Fitting a nanobody to a bacterial response regulatory domain

How does a protein grip a surface that offers mostly hydrocarbon and few charges? That is the problem at this site on a bacterial response regulatory domain-containing protein, where a helix rich in leucine and threonine lies beside a loop bearing proline and phenylalanine. The binder is a nanobody, numbered sequentially along its chain rather than by an antibody scheme. All structures and outcomes here come from computational prediction, not measurement.

Target sequence: METSPKSILIIDDEEAIVLLLTTIFGLYGYTSHSCTQPLHAFRMAEELKPDLIILDIAMPEKDGYEICVELKASPSTRNIPIIMLTALALNQDRRKGLEAGADGFVFKPFDPQVVMAEIGRLLS

Starting nanobody: QVQLQESGGGLVQAGGSLRLSCAASGHTFGILVVGWFRQAPGKEREFVGAIIWSSGIASYADSVKDRFTISRDNAKNTVYLEMNNLKPEDTAVYYCAAVQLVRTPSGGYKFKLYWGQGTQVTVSS

Predicted starting complex, target first:
Amino acid sequence: METSPKSILIIDDEEAIVLLLTTIFGLYGYTSHSCTQPLHAFRMAEELKPDLIILDIAMPEKDGYEICVELKASPSTRNIPIIMLTALALNQDRRKGLEAGADGFVFKPFDPQVVMAEIGRLLS
Amino acid sequence: QVQLQESGGGLVQAGGSLRLSCAASGHTFGILVVGWFRQAPGKEREFVGAIIWSSGIASYADSVKDRFTISRDNAKNTVYLEMNNLKPEDTAVYYCAAVQLVRTPSGGYKFKLYWGQGTQVTVSS
């Protein structure tokens, strides 16, 4: 029986990150979608119902912590695993991310293998 | 700095083929991925496909997967987009983009994106 490929939503306003991740995810057989406008992130997640979300923290207008809280508060999205991307000091970002409900963390700039390992852990 | 230059665009009949080139020059150390995008008038830029610089393995958007091929010529620092069985909806300006891992002044690293200037592809019915 052939299973449908899993889908990943990338929420990051940096097009370089989006291109890099989209390419890598495609090679691993995932379908990916991107959201570069943080104000649209929650609606996109509801509509797409991705299997996993990659969520950048530092974005204009609405940061990743705010988005993570919204996603985890809604019954339609709260069970979707969220990996946060962070460029700040690990302990502060980790604490705030855990309080917002994040399921995993990756430090930028990232090794793509680290991202894929975290995805594998959360989707197993 | 990386400079990207697309070439090979033009007018082609539906069902035809066209090969685009993306030549990279400058400080190309640290390039990780080269991607192709397209933008039709009045539409947002859309991802077509991309190639991993080091391995030469490519991935594609579903809409072009069976018709387009991306390859790299190691000796020329050039990435190609081979487009077959072209359709009028493939009409767009095609851009290449590269992601490079660069060192910041503070001693860390970041990903930097570079764009080419684009090449027009027009597919007539």

In the starting model, the binder's CDR1, CDR2, CDR3 and framework all meet the target's helical stretch from Glu15 to Leu27, and CDR3 also reaches the target's Pro109 and Phe110. Mutations are always in the binder. Each mutant is compared with the parent, meaning the best design so far.

1. Problem: What does L113Y do in CDR3? Solution: The modelled interface deteriorates sharply, and the parent stays. The binder's Leu113 rests against the target's Glu15 and Ala16, whereas the tyrosine mutant cannot be placed reliably on the target. A broad, rigid ring may not fit there.

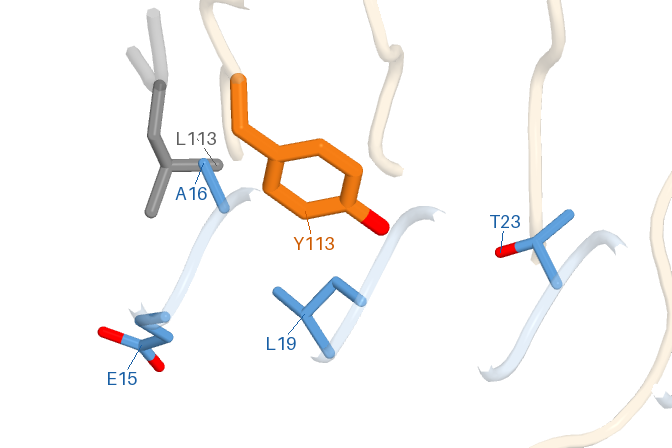
L113Y beside the target's Glu15, Ala16 and Leu19, with the old side chain gray, the new one orange and target residues blue. Only one of the repeated predictions is pictured each time, with dashes for its possible hydrogen bonds; the discussion ignores those that don't recur across predictions.

2. Problem: How does G35T in CDR1 fare? Solution: The modelled interface deteriorates, so glycine is kept. The binder's Gly35 only grazes the target's Leu19, and threonine adds just a faint touch on Thr23. Meanwhile the binder's Val33 and Phe47 lose their packing with Leu19, and Phe47 also leaves the target's Thr22. The added bulk seems to disturb its neighbours.

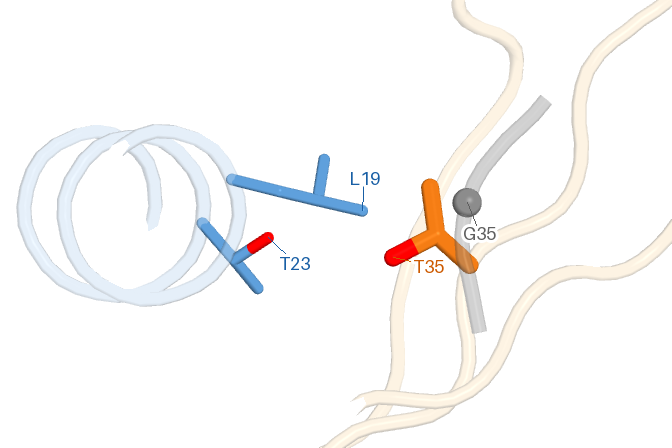
G35T near the target's Leu19 and Thr23.

3. Problem: What follows from F111Y in CDR3? Solution: The modelled interface improves, and this mutant becomes the parent. The binder's Phe111 nestles among the target's Ile17, Leu20, Pro109 and Phe110. Tyrosine occupies the same hydrophobic patch and adds a hydrogen bond to the backbone of Phe110. Its hydroxyl probably explains the gain, supplying a polar link without giving up the ring.

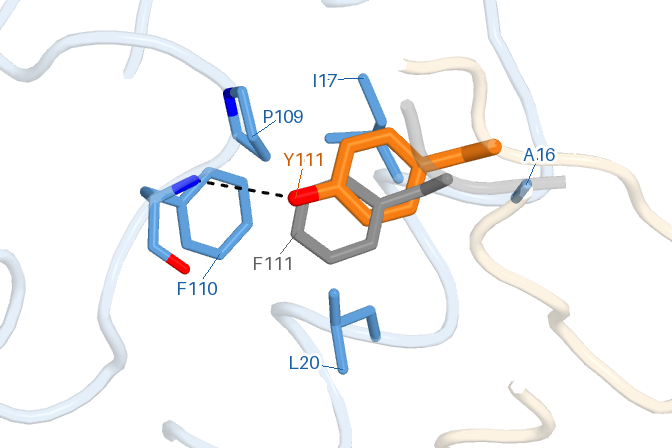
F111Y among the target's Ile17, Leu20, Pro109 and Phe110.

4. Problem: What is the effect of L32G in CDR1? Solution: A large deterioration of the modelled interface leaves the parent in place. The binder's Leu32 lies against the target's Leu20, while glycine makes no lasting contact. The binder's Tyr109 also comes away from the target's Pro109, suggesting that the leucine supports packing beyond its own.

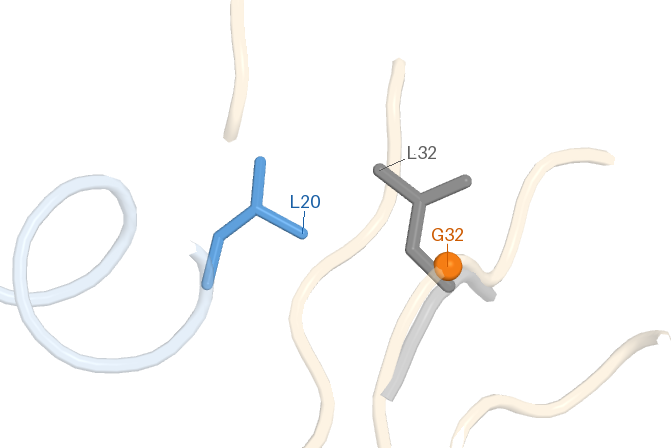
L32G next to the target's Leu20.

5. Problem: Where does S59T in CDR2 lead? Solution: It improves the modelled interface and is carried forward. The binder's Ser59 hydrogen-bonds to the backbone of the target's Thr23 and touches Gly26 and Leu27. Threonine keeps the latter contacts and trades the hydrogen bond for packing against Thr23. Its extra methyl group may suit this largely nonpolar stretch, since the gain comes even though a salt bridge between the binder's Arg45 and the target's Glu15 drops out of this model.

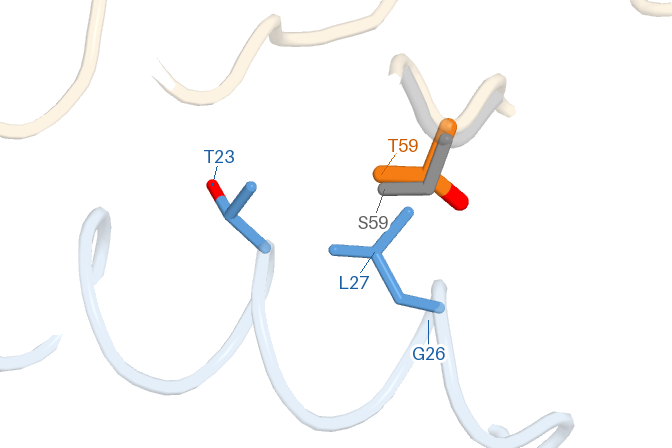
S59T alongside the target's Thr23, Gly26 and Leu27.

6. Problem: What happens with Y111L in CDR3? Solution: The modelled interface deteriorates greatly, and tyrosine stays. Leucine merely brushes the target's Ala16, Ile17 and Leu20, giving up the ring's contacts with Pro109 and Phe110 along with the backbone hydrogen bond. The binder's Leu32 also slips off Leu20. Hydrophobicity alone appears insufficient without the reach to span helix and loop.

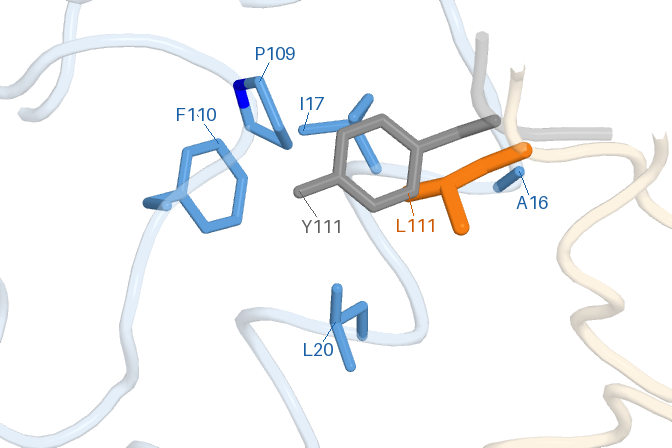
Y111L with the target's Ala16, Ile17, Leu20, Pro109 and Phe110.

7. Problem: How does the design respond to V99Y in CDR3? Solution: Its modelled interface deteriorates severely, so the parent is retained. The binder's Val99 fits against the target's Ala16 and Leu19, but with tyrosine the prediction settles on no dependable arrangement. The likely cause is too little room for a ring so near the helix.

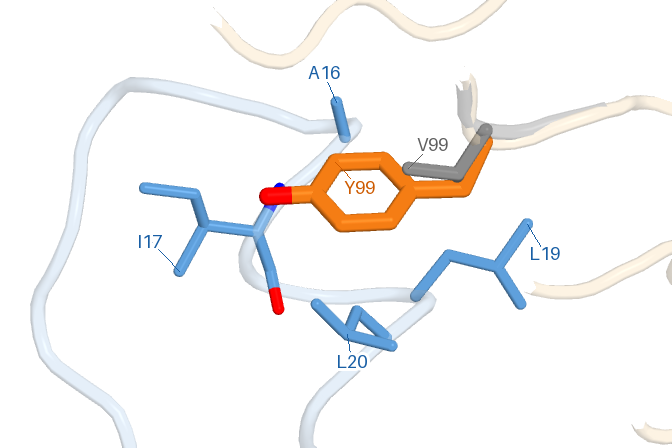
V99Y laid onto the earlier design's pose, with the target's Ala16, Ile17, Leu19 and Leu20.

8. Problem: What comes of K112G in CDR3? Solution: The modelled interface deteriorates steeply, and lysine remains. Both residues only skim the target's Ala16, so the contacts do not explain the result. Glycine may loosen the backbone between the binder's Tyr111 and Leu113.

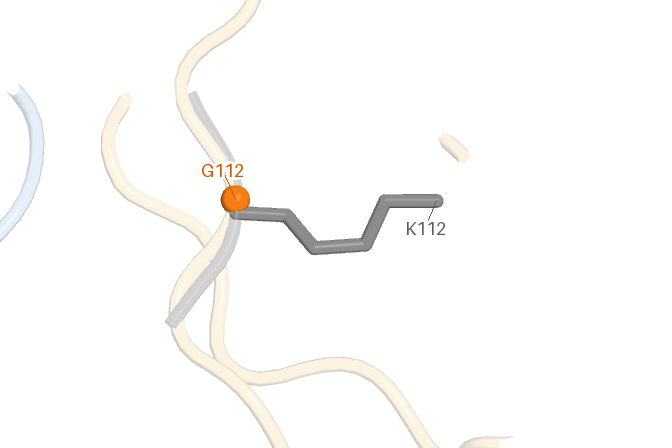
K112G, with no target residue close enough to be drawn.

9. Problem: What does V33G do in CDR1? Solution: Here the modelled interface deteriorates heavily, and the mutation is dropped. The binder's Val33 sits against the target's Leu19 and Thr23. Glycine holds no consistent contact and the nanobody shifts on the target, which suggests that valine helps seat it on the helix.

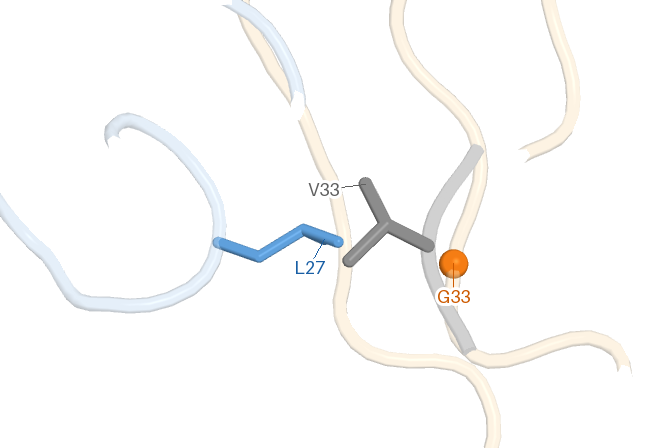
V33G, with the old binder laid onto the new pose and the target's Leu27 drawn.

10. Problem: How does I57R in CDR2 turn out? Solution: The modelled interface improves, making this mutant the new parent. By now the binder's Ile57 has only a glancing contact with the target's Leu27, and arginine packs properly against it. No salt bridge from this arginine appears, so the benefit plausibly comes from its long hydrocarbon stem, with the charged tip free to face water.

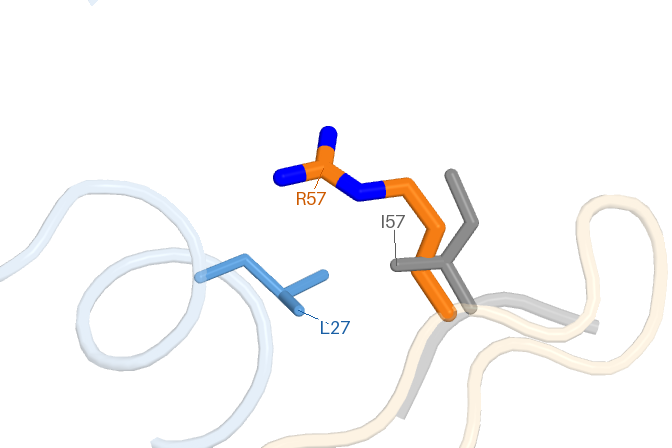
I57R beside the target's Leu27.

11. Problem: What does L32G do in the parent that carries Arg57? Solution: Once again the modelled interface deteriorates sharply, and leucine is kept. Glycine forfeits the contact with the target's Leu20, and the changes accumulated in CDR2 evidently do not make up for it.

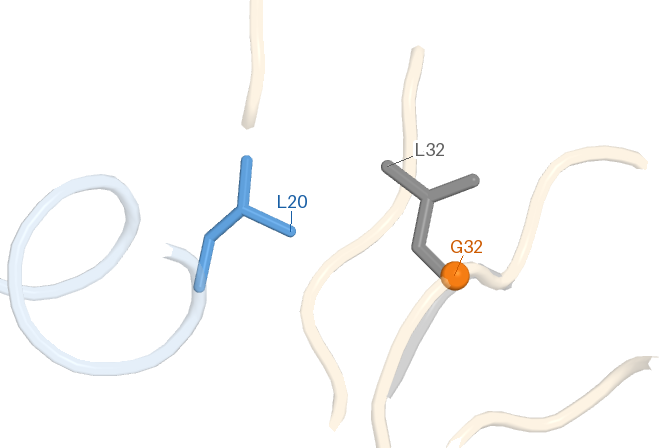
L32G and the target's Leu20.

12. Problem: And how does K112G fare in this parent? Solution: The modelled interface deteriorates, less steeply than before, and the parent stands. The faint contact with the target's Ala16 is unchanged, but the binder's Leu101 loses its hold on the target's Pro109. That fits an indirect effect on the shape of CDR3.

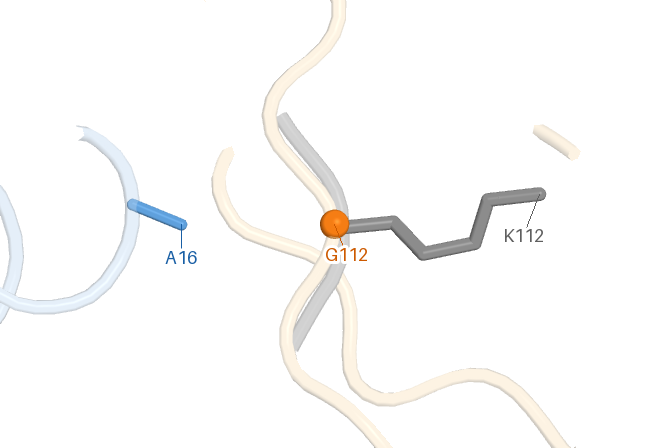
K112G near the target's Ala16.

13. Problem: What about K112V at the same position? Solution: The modelled interface is essentially unchanged, and the parent keeps its lysine. Valine likewise only skims the target's Ala16. Taken with the glycine mutants, this suggests that the charge is dispensable and that having a side chain to restrain the backbone matters more.

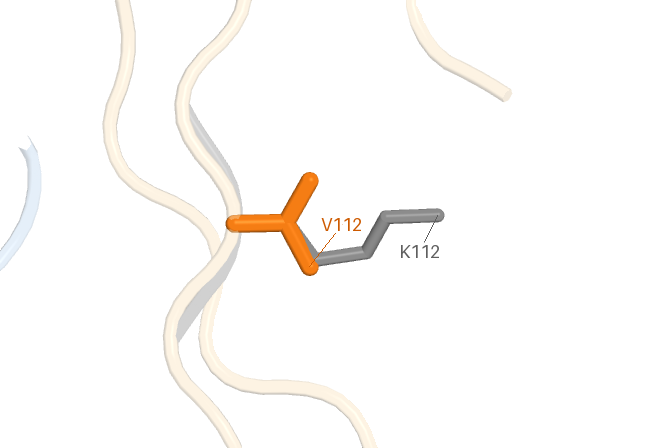
K112V, with no target residue near enough to be shown.

14. Problem: What results from Y111W in CDR3? Solution: The modelled interface deteriorates, so tyrosine is retained. Tryptophan still covers the target's Ile17, Leu20, Pro109 and Phe110, but lacks the backbone hydrogen bond. The binder's Leu32 also parts from Leu20, and its Leu101 from Pro109. The larger ring system may crowd these neighbours out.

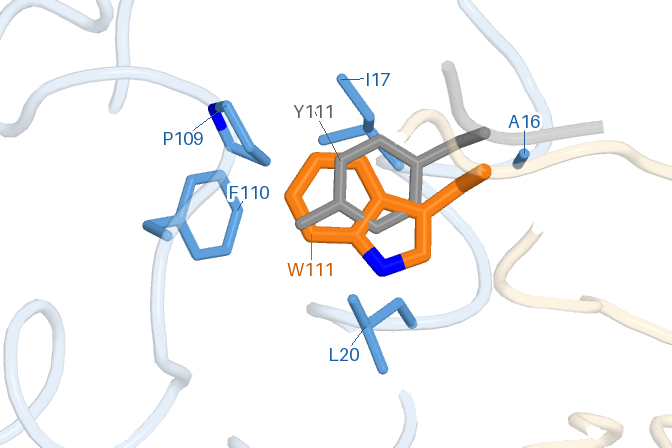
Y111W among the target's Ile17, Leu20, Pro109 and Phe110.

15. Problem: What is the effect of V33L in CDR1? Solution: It makes the modelled interface deteriorate and is not adopted. Leucine meets the target's Leu19, Leu20 and Thr23, just as valine does in this parent, but the binder's Phe47 loses contact with the target's Thr22. With glycine also unfavorable, the space seems sized for valine.

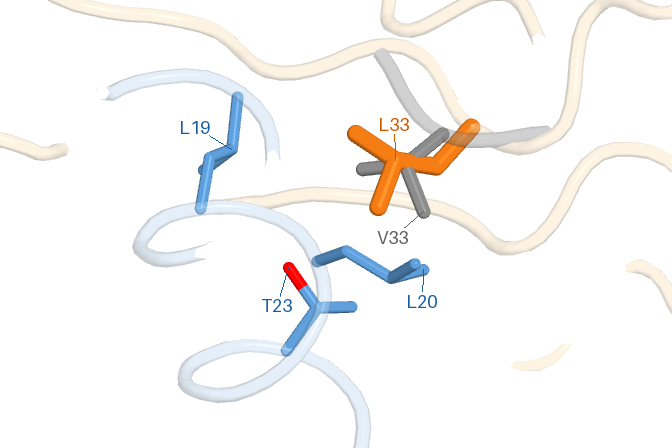
V33L against the target's Leu19, Leu20 and Thr23.

16. Problem: Where does L113M in CDR3 lead? Solution: The modelled interface holds about level, and the parent stays. Methionine keeps leucine's contacts with the target's Glu15 and Ala16 and also reaches Leu19, without a clear benefit. A flexible chain apparently adapts to this spot where tyrosine's ring does not.

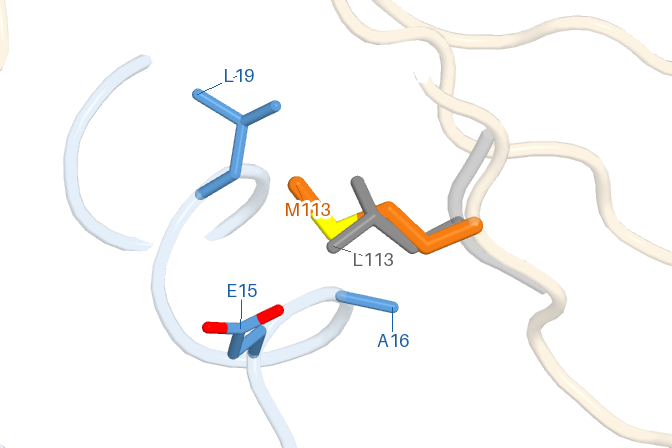
L113M beside the target's Glu15, Ala16 and Leu19.

The best design overall is mutant 10, which carries S59T+I57R+F111Y. Its modelled interface is confidently predicted and greatly improved over the start, and it includes the salt bridge between the binder's Arg45 and the target's Glu15.

Final nanobody: QVQLQESGGGLVQAGGSLRLSCAASGHTFGILVVGWFRQAPGKEREFVGAIIWSSGRATYADSVKDRFTISRDNAKNTVYLEMNNLKPEDTAVYYCAAVQLVRTPSGGYKYKLYWGQGTQVTVSS

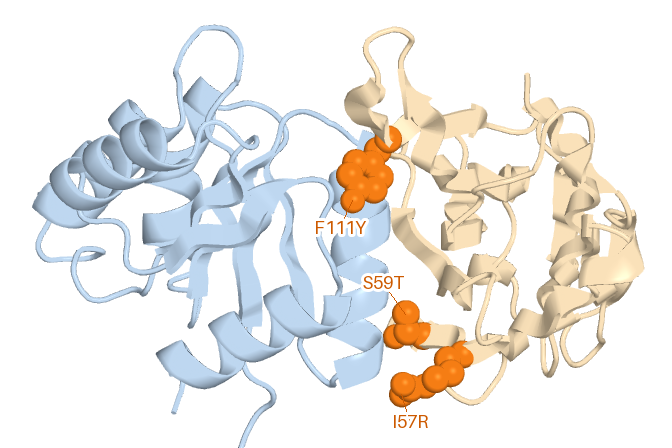
The whole final complex, with the target pale blue, the binder pale orange and side chains that differ from the start as orange spheres.

What does this target want from a binder? The predictions favor closely fitted hydrophobic packing along its helix. On the binder, that means leucine at 32 against the target's Leu20, compact valines at 33 and 99 against Leu19, and leucine or methionine at 113 by Glu15 and Ala16. Framework Phe37 and Phe47 complete the cover of Leu19. Binder position 111 does best with tyrosine, which spans helix and loop and hydrogen-bonds to the backbone of the target's Phe110. Near the target's Leu27, threonine at binder position 59 and a long arginine at 57 are preferred.

The predictions disfavor glycine at binder positions 32, 33 and 112, tyrosine at 99 or 113, the extra bulk of leucine at 33 or threonine at 35, and either leucine or tryptophan at 111. A side chain that makes its own contacts while displacing its neighbours' tends to be a poor trade in these models.